# Tuning an antibody against a Geobacillus G39P domain protein

The target is a Geobacillus protein annotated as containing a replicative helicase inhibitor G39P N-terminal domain, and the sequence used here may be just one domain of it.

Target sequence: MTKKETALLLKHIYALYPNNFPIDEDVLPAMIETWTEVLKDRKYEEIFERLVQYAKENRFPPTPADLCYKEIKPPYFEEYVHDPNAGEDW

The binder is an antibody Fv, with a heavy and a light variable domain. Residues are numbered sequentially along each chain, not by an antibody numbering scheme.

Starting Fv: VH: EVQLVESGGGLVQPGGSLRLSCAASGFTDDDFYVHWVRQAPGKGLEWVARIYNLMDIRRYADSVKGRFTISADTSKNTAYLQMNSLRAEDTAVYYCARAKVGRELGVNFLFYWGQGTLVTVSS VL: DIQMTQSPSSLSASVGDRVTITCRASQDIYKYGKNRLAWYQQKPGKAPKLLIYWADRLQSGVPSRFSGSGSGTDFTLTISSLQPEDFATYYCQQGYSLPLTFGQGTKVEIK

Folding the sequences together gives this model.
Amino acid sequence: MTKKETALLLKHIYALYPNNFPIDEDVLPAMIETWTEVLKDRKYEEIFERLVQYAKENRFPPTPADLCYKEIKPPYFEEYVHDPNAGEDW
Amino acid sequence: EVQLVESGGGLVQPGGSLRLSCAASGFTDDDFYVHWVRQAPGKGLEWVARIYNLMDIRRYADSVKGRFTISADTSKNTAYLQMNSLRAEDTAVYYCARAKVGRELGVNFLFYWGQGTLVTVSS
Amino acid sequence: DIQMTQSPSSLSASVGDRVTITCRASQDIYKYGKNRLAWYQQKPGKAPKLLIYWADRLQSGVPSRFSGSGSGTDFTLTISSLQPEDFATYYCQQGYSLPLTFGQGTKVEIK
């Protein structure tokens, strides 16, 4: 993800959790920079979909770790072969 | 070599409008905090507005809220101040200034300043 | 809004003098481990220039005769040996919260 995509993600998290995800404008550039580093090997569309699923079940905002995990188990998919070098090692 | 250049100042009647521009060069990052600060003749400094372009977060002094609009064009590395419903008390030199953006934040400290552009609101 | 009060409003001093300017905030402006205070120098007809941020951090390219101190609500700008080029107006500014607010300025004149 780029810094621009990370900024958009943070806007969505704030929109979902305005009382529990305070935006401190003093630290916001640093927050974008560090979240971008954690998420640099991920695709925005995939992280955004995970945010949506997370928000259906959680009253509190996610950490970067809550949006990152190593494996997805889909209910009706064929056996999924893990690519050790792609975004699938999340 | 970083540089900020304001433009768009001039003489305008009360109730009129002006648009100020703040063009930046020599900065390597696409994201910025830009402030507008004004100084009435013989007076001190007054903060007017701030924008963070990456998040489109806009903040205003109460004295200009509803009349002024800060904006940015990231592709031109330029910030703007649209001033509507101008009053005599808006007469000032308008400076644009940039904070540093990064992990060591001083988003509310003004590291880089333009030369200023004069706005005169008079009948 | 945080009010910033400078003292004195003006002063006259000779080249080589030690000059101190004080700034008081109407509330504590310490957060995230730093005092949110800056000092600016402005010469007639010119834009302000940042001297000091975080109350005591000297900006790059600013002479070492300038220093800042203080914490919480009370802050001081010191010029250890006044030079002819230091004739200017000096402003403190809090960066703790919006609106940003400046002191009323201190005009430094050379005798």
């Amino acid at each position: 993800m780029t810094k621009k995509e990370t900024a958009l993600l943070l806007k969505h998290i704030y929109a979902l959790y305005p009382n529990n995800f305070p935006i401190d404008e003093d630290v916001l550039p640093a927050m974008i920079e560090t979240w971008t580093e954690v998420l640099k090997d991920r695709k925005y569309e995939e992280i955004f979909e995970r945010l949506v699923q997370y928000a259906k079940e959680n009253r509190f905002p996610p950490t970067p770790a809550d949006l990152c995990y190593k494996e997805i188990k889909p209910p009706y998919f064929e056996e999924y072969v893990h690519d050790p070098n792609a975004g699938e090692d999340w | 070599e970083v540089q900020l250049v304001e433009s768009g100042g001039g003489l305008v009647q009360p109730g009129g409008s002006l648009r100020l521009s703040c063009a930046a060069s020599g900065f390597t990052d696409d994201d910025f905090y830009v402030h507008w600060v004004r100084q009435a003749p013989g007076k001190g400094l007054e903060w007017v507005a701030r924008i963070y372009n990456l998040m489109d977060i806009r903040r205003y002094a109460d004295s200009v809220k509803g009349r002024f609009t800060i904006s940015a064009d990231t592709s031109k590395n330029t910030a703007y101040l649209q001033m509507n419903s101008l009053r005599a008390e808006d007469t000032a030199v308008y400076y644009c200034a940039r904070a540093k953006v990064g992990r060591e934040l001083g988003v509310n400290f003004l590291f880089y300043w333009g030369q200023g552009t004069l706005v005169t609101v008079s009948s | 809004d945080i009010q910033m009060t400078q003292s004195p409003s003006s002063l006259s001093a000779s080249v080589g003098d030690r000059v101190t300017i004080t700034c008081r905030a109407s509330q504590d402006i310490y957060k995230y481990g730093k005092n949110r205070l800056a000092w600016y120098q402005q010469k007639p007809g010119k834009a302000p220039k940042l001297l000091i941020y975080w109350a005591d951090r000297l900006q790059s390219g600013v002479p070492s005769r300038f220093s800042g101190s203080g914490s919480g609500t009370d802050f001081t700008l010191t010029i250890s040996s006044l030079q002819p080029e230091d004739f200017a107006t000096y402003y403190c500014q809090q960066g703790y919260s919006l609106p940003l607010t400046f002191g009323q300025g201190t005009k430094v004149e050379i005798k």

The site on the target spans a helical face bearing Lys3, Ala7 and Lys11, an acidic loop containing Asp24, Glu25 and Asp26, and the helical stretch that follows it, including Val27, Leu28, Pro29, Ala30, Ile32 and Glu33. At the start, the antibody's CDR-H2 lies over the nonpolar part of this surface, CDR-H3 runs from Asp26 to around Glu33, and CDR-L1 meets the acidic loop.

Every structure and binding outcome here comes from computer models of the antibody and target together, and nothing has been measured. Each mutant is built on, and compared with, the baseline, meaning the best design so far.

1. Heavy Y52K/N108K comes out far behind in the prediction. In the baseline, heavy Tyr52 in CDR-H2 rests on the target's Leu28, Pro29 and Ile32, while heavy Asn108 in CDR-H3 hydrogen bonds to the target's Asp26. The mutant cannot be placed reliably on the target, so there are no new contacts to read. Trading an aromatic ring for a charge on a nonpolar patch is a plausible cause, but the two mutations cannot be judged separately. The starting design remains the baseline.

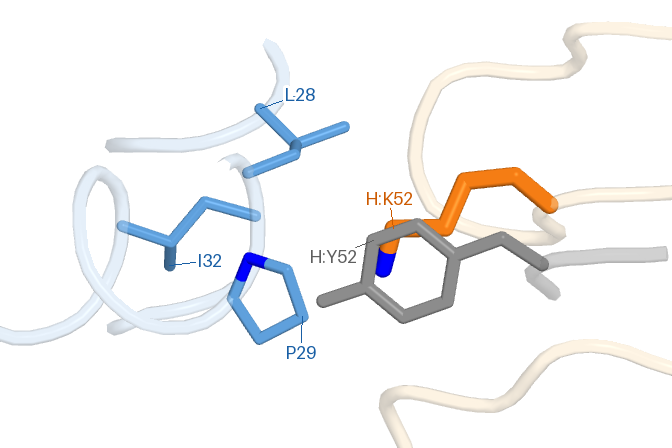
Heavy Y52K beside the target's Leu28, Pro29 and Ile32, with the old side chain in gray, the new one in orange and target residues in blue. Each close-up shows one of several predicted models, with close polar atoms joined by dashes; the discussion ignores those that don't recur across predictions.

2. Heavy V101L is favored by the calculation. This CDR-H3 position sits against the target's Pro29 both before and after the change. Leucine is one carbon larger and reaches farther, so it may fit the proline ring better, although the contacts show no new partner to account for the gain. The only other difference is a loss, the hydrogen bond from the backbone of heavy Arg103 to the target's Glu33. V101L joins the baseline.

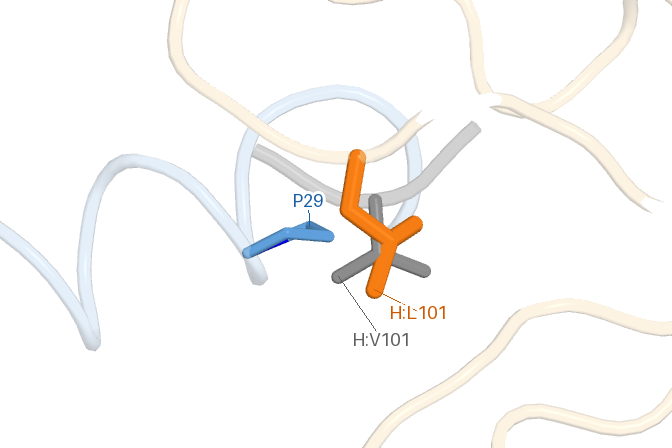
Heavy V101L next to the target's Pro29.

3. With heavy N108L, the antibody is expected to be a weaker binder. In the current baseline, heavy Asn108 only grazes the target's Asp26. Leucine presses more closely against it, but has nothing polar to offer a carboxylate. Elsewhere, heavy Gly106 gains a backbone hydrogen bond with Asp26 and heavy Leu54 reaches the target's Lys3, while heavy Val107 loses its hold on Asp26 and Pro29. The poor chemical match and the lost packing may outweigh the gains. Asn108 stays.

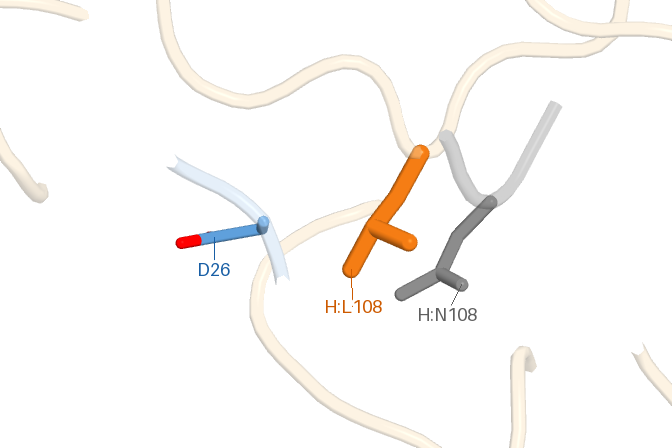
Heavy N108L next to the target's Asp26.

4. Heavy Y33I/L54I comes out ahead in the prediction. Heavy Tyr33 in CDR-H1 had hydrogen bonded to the backbone of the target's Glu25 and leaned on Pro29, whereas isoleucine only brushes Pro29. In CDR-H2, heavy Leu54 had covered the target's Lys4, Ala7 and Ile32, and Ile54 lies against Lys3 and Lys4 instead. Since direct contact shrinks, the contacts do not explain the improvement, and this mutant alone cannot say which mutation is responsible. Both are carried forward.

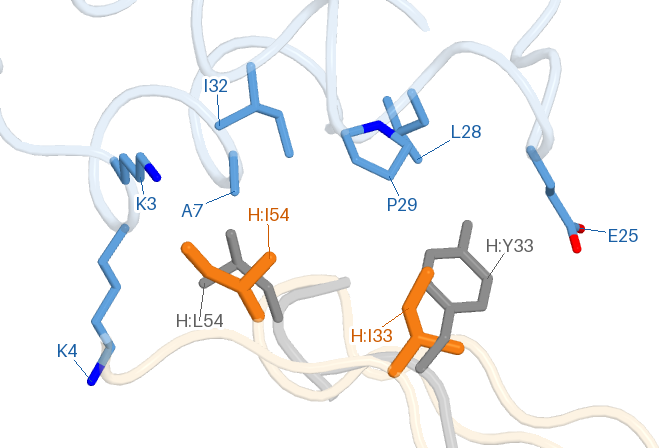
Heavy Y33I/L54I with the target's Lys3, Lys4, Ala7, Glu25, Leu28, Pro29 and Ile32.

5. The calculation strongly disfavors heavy Y52P. The tyrosine's contacts with the target's Leu28, Pro29 and Ile32 give way to a model with no trustworthy binding arrangement. Proline is nonpolar, but it is too short to cover the same surface, and its constrained backbone may also distort CDR-H2. This time position 52 changes alone, so the setback can be assigned to it. Tyr52 is retained.

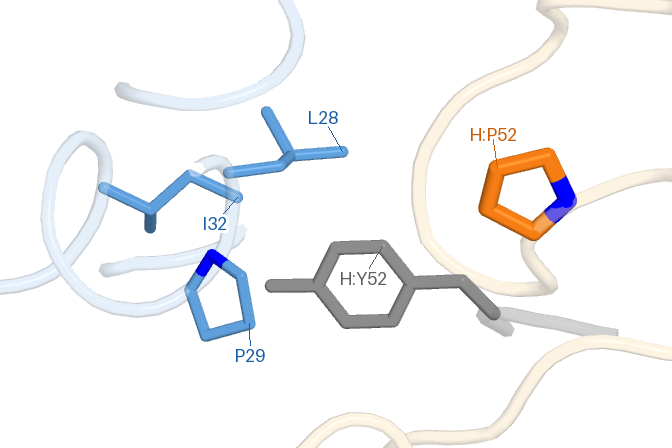
Heavy Y52P beside the target's Leu28, Pro29 and Ile32.

6. Heavy I54D is expected to be a much weaker binder. Where isoleucine lay against the target's Lys3 and Lys4, aspartate forms a salt bridge with Lys4 and a hydrogen bond from its backbone to Lys11. That looks attractive in isolation, but heavy Asp31 loses its salt bridge with Lys3, heavy Tyr52 comes off Ile32, and heavy Met55 loses its backbone hydrogen bond to Lys11. Lysine has a long hydrocarbon stem as well as a charged tip, and this position may be better suited to the stem and to the nonpolar surface nearby. The mutation is dropped.

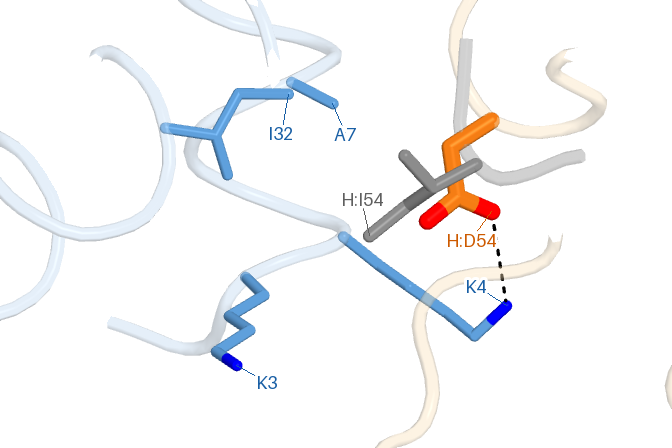
Heavy I54D among the target's Lys3, Lys4, Ala7 and Ile32.

7. Heavy I54L, which restores the original residue, is about level with the baseline in the prediction. Leucine keeps the contacts with the target's Lys3 and Lys4 and adds Ala7 and Ile32, while heavy Met55 loses its backbone hydrogen bond to Lys11. Either isomer seems to serve. This also sheds light on mutant 4: because undoing L54I costs nothing apparent, Y33I is the likely source of that gain. The baseline keeps Ile54.

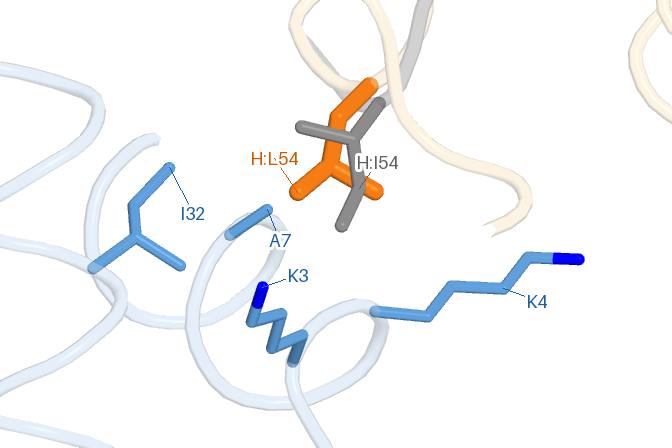
Heavy I54L among the target's Lys3, Lys4, Ala7 and Ile32.

8. Light Y32V falls behind in the prediction. Light Tyr32 in CDR-L1 hydrogen bonds to the target's Asp24 and lies against Asp24, Asp26 and Val27. Valine makes no lasting contact with the target. Tyrosine probably suits this spot because it combines a broad ring for packing with a hydroxyl for the acidic loop, and valine has neither the reach nor the polar group. Tyr32 stays.

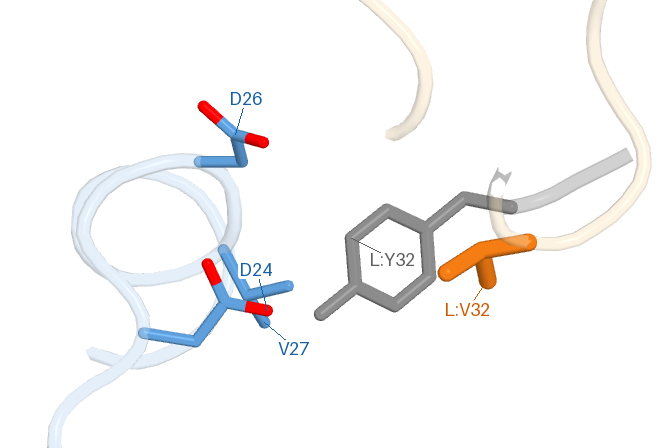
Light Y32V with the target's Asp24, Asp26 and Val27.

9. Heavy D56S/L105A is disfavored by the calculation. Heavy Asp56 in CDR-H2 has no consistent target contact, and serine there just skims the target's Lys11. Heavy Leu105 in CDR-H3 lightly touches the target's Asp26, Val27 and Ala30, and alanine loses even that. The salt bridge from heavy Asp31 to the target's Lys3 also disappears. Less nonpolar surface at 105 could be the cause, as could removing a negative charge near the target's lysines, and the pair does not distinguish them. Neither mutation is kept.

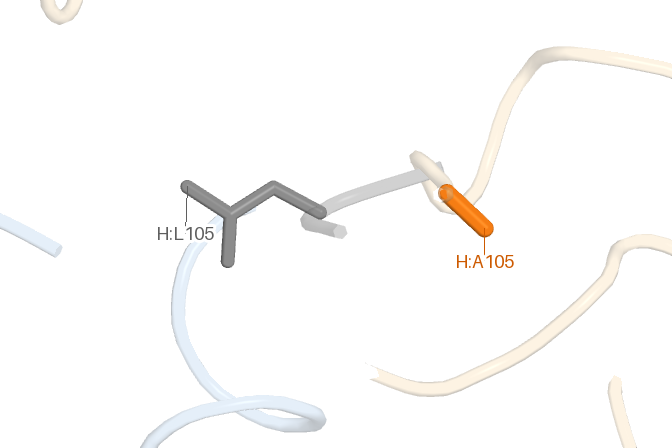
Heavy L105A, with the old binder laid onto the new pose and no target residue close enough to draw.

10. Heavy I54Q lands far behind in the prediction. Glutamine leaves the target's Lys3 and Lys4 and settles on Ala7. CDR-H3 actually gains contacts: heavy Gly102 forms a backbone hydrogen bond with the target's Ala30, heavy Arg103 meets Glu33, and heavy Asn108 hydrogen bonds to Asp26. But as with aspartate, heavy Asp31 loses Lys3 and heavy Tyr52 loses Ile32. A neutral amide repeating that pattern suggests the trouble at 54 is polarity in general, not only negative charge. The baseline is unchanged.

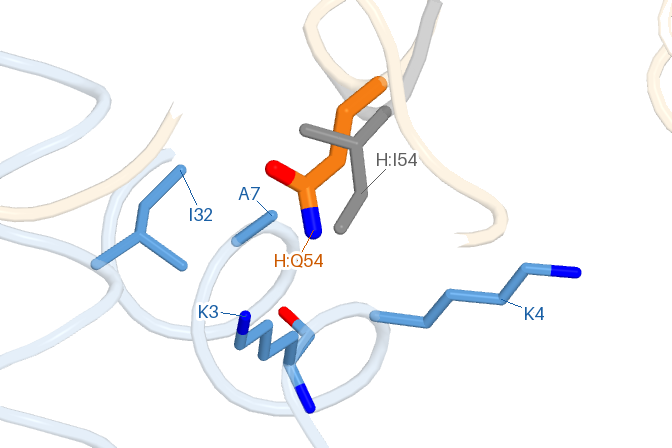
Heavy I54Q among the target's Lys3, Lys4, Ala7 and Ile32.

11. The calculation finds little to choose between heavy I54F and the baseline. Phenylalanine stays on the target's Lys3 and Lys4, extends to Ala7, and hydrogen bonds to Lys11 through its backbone, while heavy Met55 gives up its own bond to that lysine. Heavy Arg103 also gains a salt bridge with the target's Glu33. With isoleucine, leucine and phenylalanine performing alike, position 54 appears to care more about nonpolar character than exact shape. Ile54 remains.

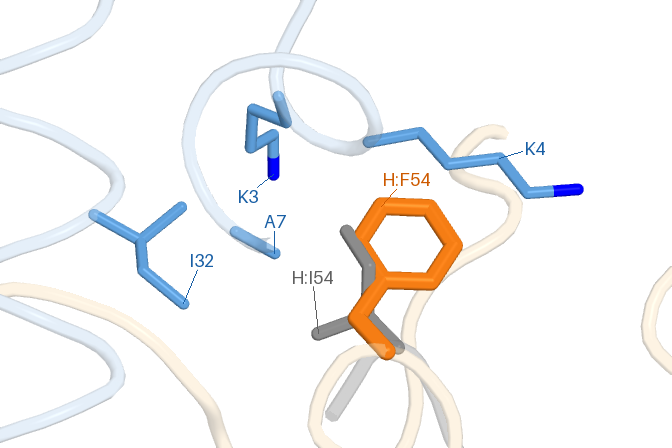
Heavy I54F among the target's Lys3, Lys4, Ala7 and Ile32.

12. Light Y96W is expected to bind about as well as the baseline. This CDR-L3 position makes only glancing contact with the target's Asp26, whether it holds tyrosine or tryptophan. It seems to sit too far toward the rim for a bigger ring to matter, and the mutation is not adopted.

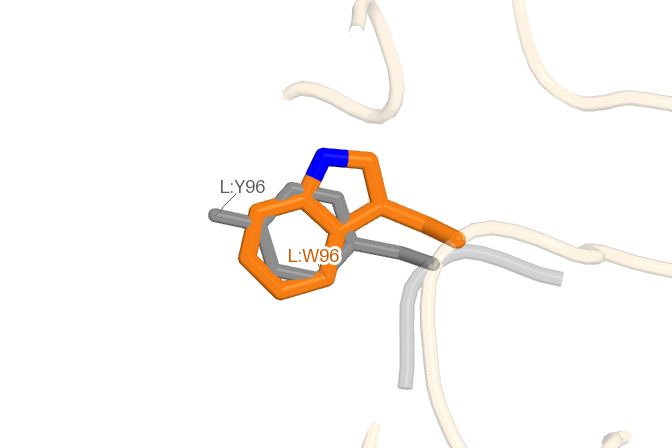
Light Y96W, with no target residue close enough to draw.

13. Heavy Y52H/R59S comes out behind in the prediction. Histidine still covers the target's Leu28 and Pro29, but misses Ile32, which tyrosine reaches. Also in CDR-H2, serine replaces the salt bridge between heavy Arg59 and the target's Glu25 with a faint touch, and elsewhere heavy Asp31 loses its salt bridge with Lys3. Each mutation removes an interaction, so the blame cannot be divided. The setback is milder than with proline at 52, hinting that a flat ring preserves part of tyrosine's role. Both mutations are discarded.

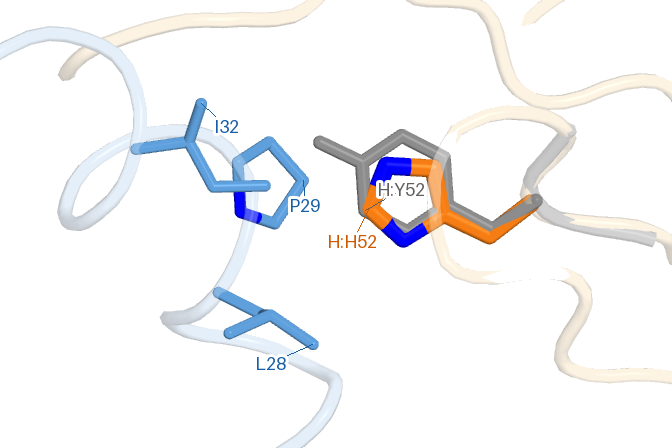
Heavy Y52H beside the target's Leu28, Pro29 and Ile32.

14. Heavy L105P is expected to be a stronger binder. Leucine sat loosely near the target's Asp26, Val27 and Ala30, whereas proline nestles against Pro29 and Ala30. Heavy Gly102 gains a backbone hydrogen bond with Ala30, heavy Arg103 settles against Glu33, and heavy Ile54 trades Lys4 for Ile32. Proline may hold CDR-H3 in a shape that fits the helix while supplying a compact nonpolar surface. The Gly102 and Arg103 contacts also appeared with I54Q, so they are evidently not enough by themselves. L105P enters the baseline.

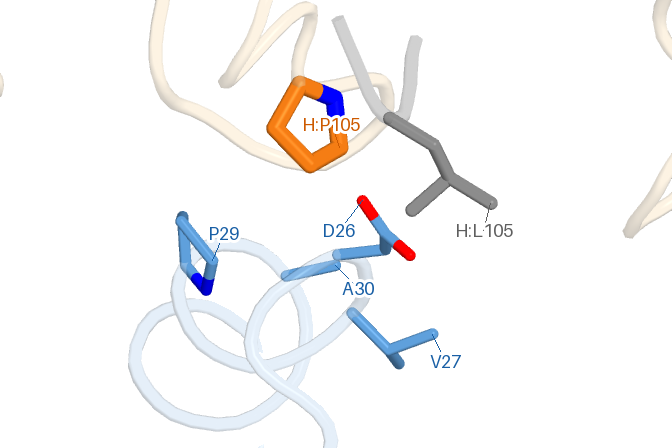
Heavy L105P with the target's Asp26, Val27, Pro29 and Ala30.

15. The calculation disfavors heavy R59L. Arginine's salt bridge with the target's Glu25 is reduced to a marginal contact with leucine. Heavy Ile57 also slips off Glu25 and light Tyr32 off Val27, and a new salt bridge from light Arg36 to the target's Asp26 does not make up the difference. Here position 59 changes alone, and the result agrees with the serine-containing mutant in suggesting that a long, positive side chain is valuable opposite Glu25. Arg59 is kept.

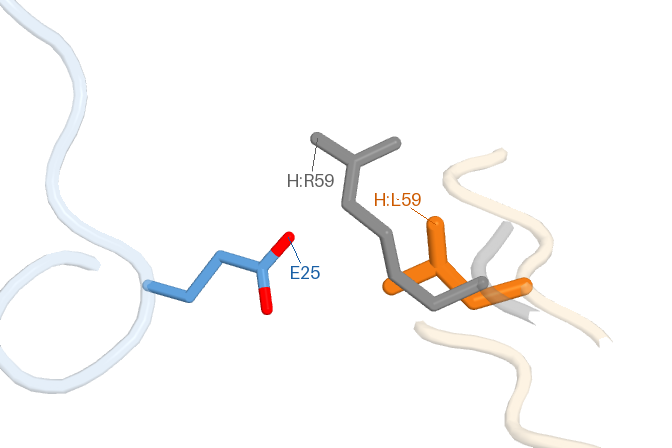
Heavy R59L next to the target's Glu25.

16. Heavy Y52I trails far behind in the prediction. Isoleucine leaves the target's Leu28, Pro29 and Ile32 altogether and lies against Glu25 instead, and heavy Asp31 again loses its salt bridge with Lys3. Unlike position 54, this one does not seem satisfied by nonpolar character alone. It probably needs the length and flat face of the tyrosine ring, so Tyr52 stays.

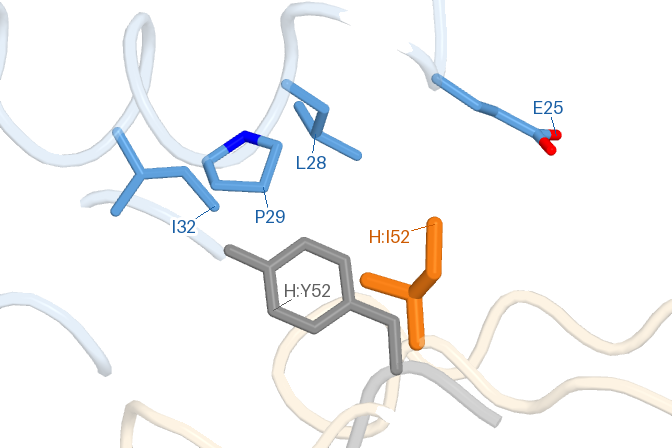
Heavy Y52I with the target's Glu25, Leu28, Pro29 and Ile32.

The best design overall is mutant 14, which carries heavy Y33I/L54I/V101L/L105P and an unchanged light chain. It comes out far ahead of the starting antibody in the prediction, and its interface is modelled with confidence.

Final Fv: VH: EVQLVESGGGLVQPGGSLRLSCAASGFTDDDFIVHWVRQAPGKGLEWVARIYNIMDIRRYADSVKGRFTISADTSKNTAYLQMNSLRAEDTAVYYCARAKLGREPGVNFLFYWGQGTLVTVSS VL: DIQMTQSPSSLSASVGDRVTITCRASQDIYKYGKNRLAWYQQKPGKAPKLLIYWADRLQSGVPSRFSGSGSGTDFTLTISSLQPEDFATYYCQQGYSLPLTFGQGTKVEIK

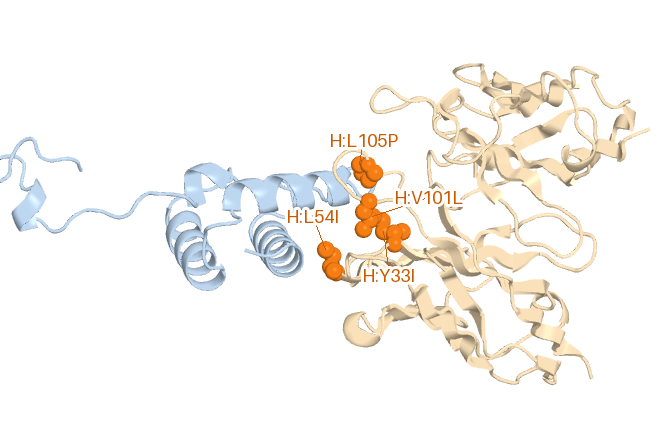
The whole final complex, with the target in pale blue, the binder in pale orange and the side chains that differ from the start as orange spheres.

Against this target, the predictions favor nonpolar cover over Ala7, Leu28, Pro29, Ala30 and Ile32. Tyrosine is the best residue tried at heavy 52, and heavy 54 does about equally well with isoleucine, leucine or phenylalanine. Leucine at heavy 101 and proline at heavy 105 are favored against Pro29, and isoleucine appears preferable to tyrosine at heavy 33 despite making less contact. Heavy Met55 and Val107 complete the nonpolar surface, though neither was varied.

Around that core, the favored designs meet the target's charges with complementary groups. Heavy Arg59 pairs with Glu25, and light Tyr32 offers its ring and hydroxyl to the Asp24 region. The salt bridges from heavy Arg50 to Glu25, light Lys31 to Asp26 and heavy Asp31 to Lys3 were not tested directly, but the last is lost in several mutants predicted to be weaker.

The predictions argue against removing the aromatic ring at heavy 52, putting a polar side chain at heavy 54, shrinking light 32, or placing leucine opposite the acidic loop at heavy 59 or 108. They also warn against chasing a new salt bridge or hydrogen bond when it comes at the expense of the existing packing.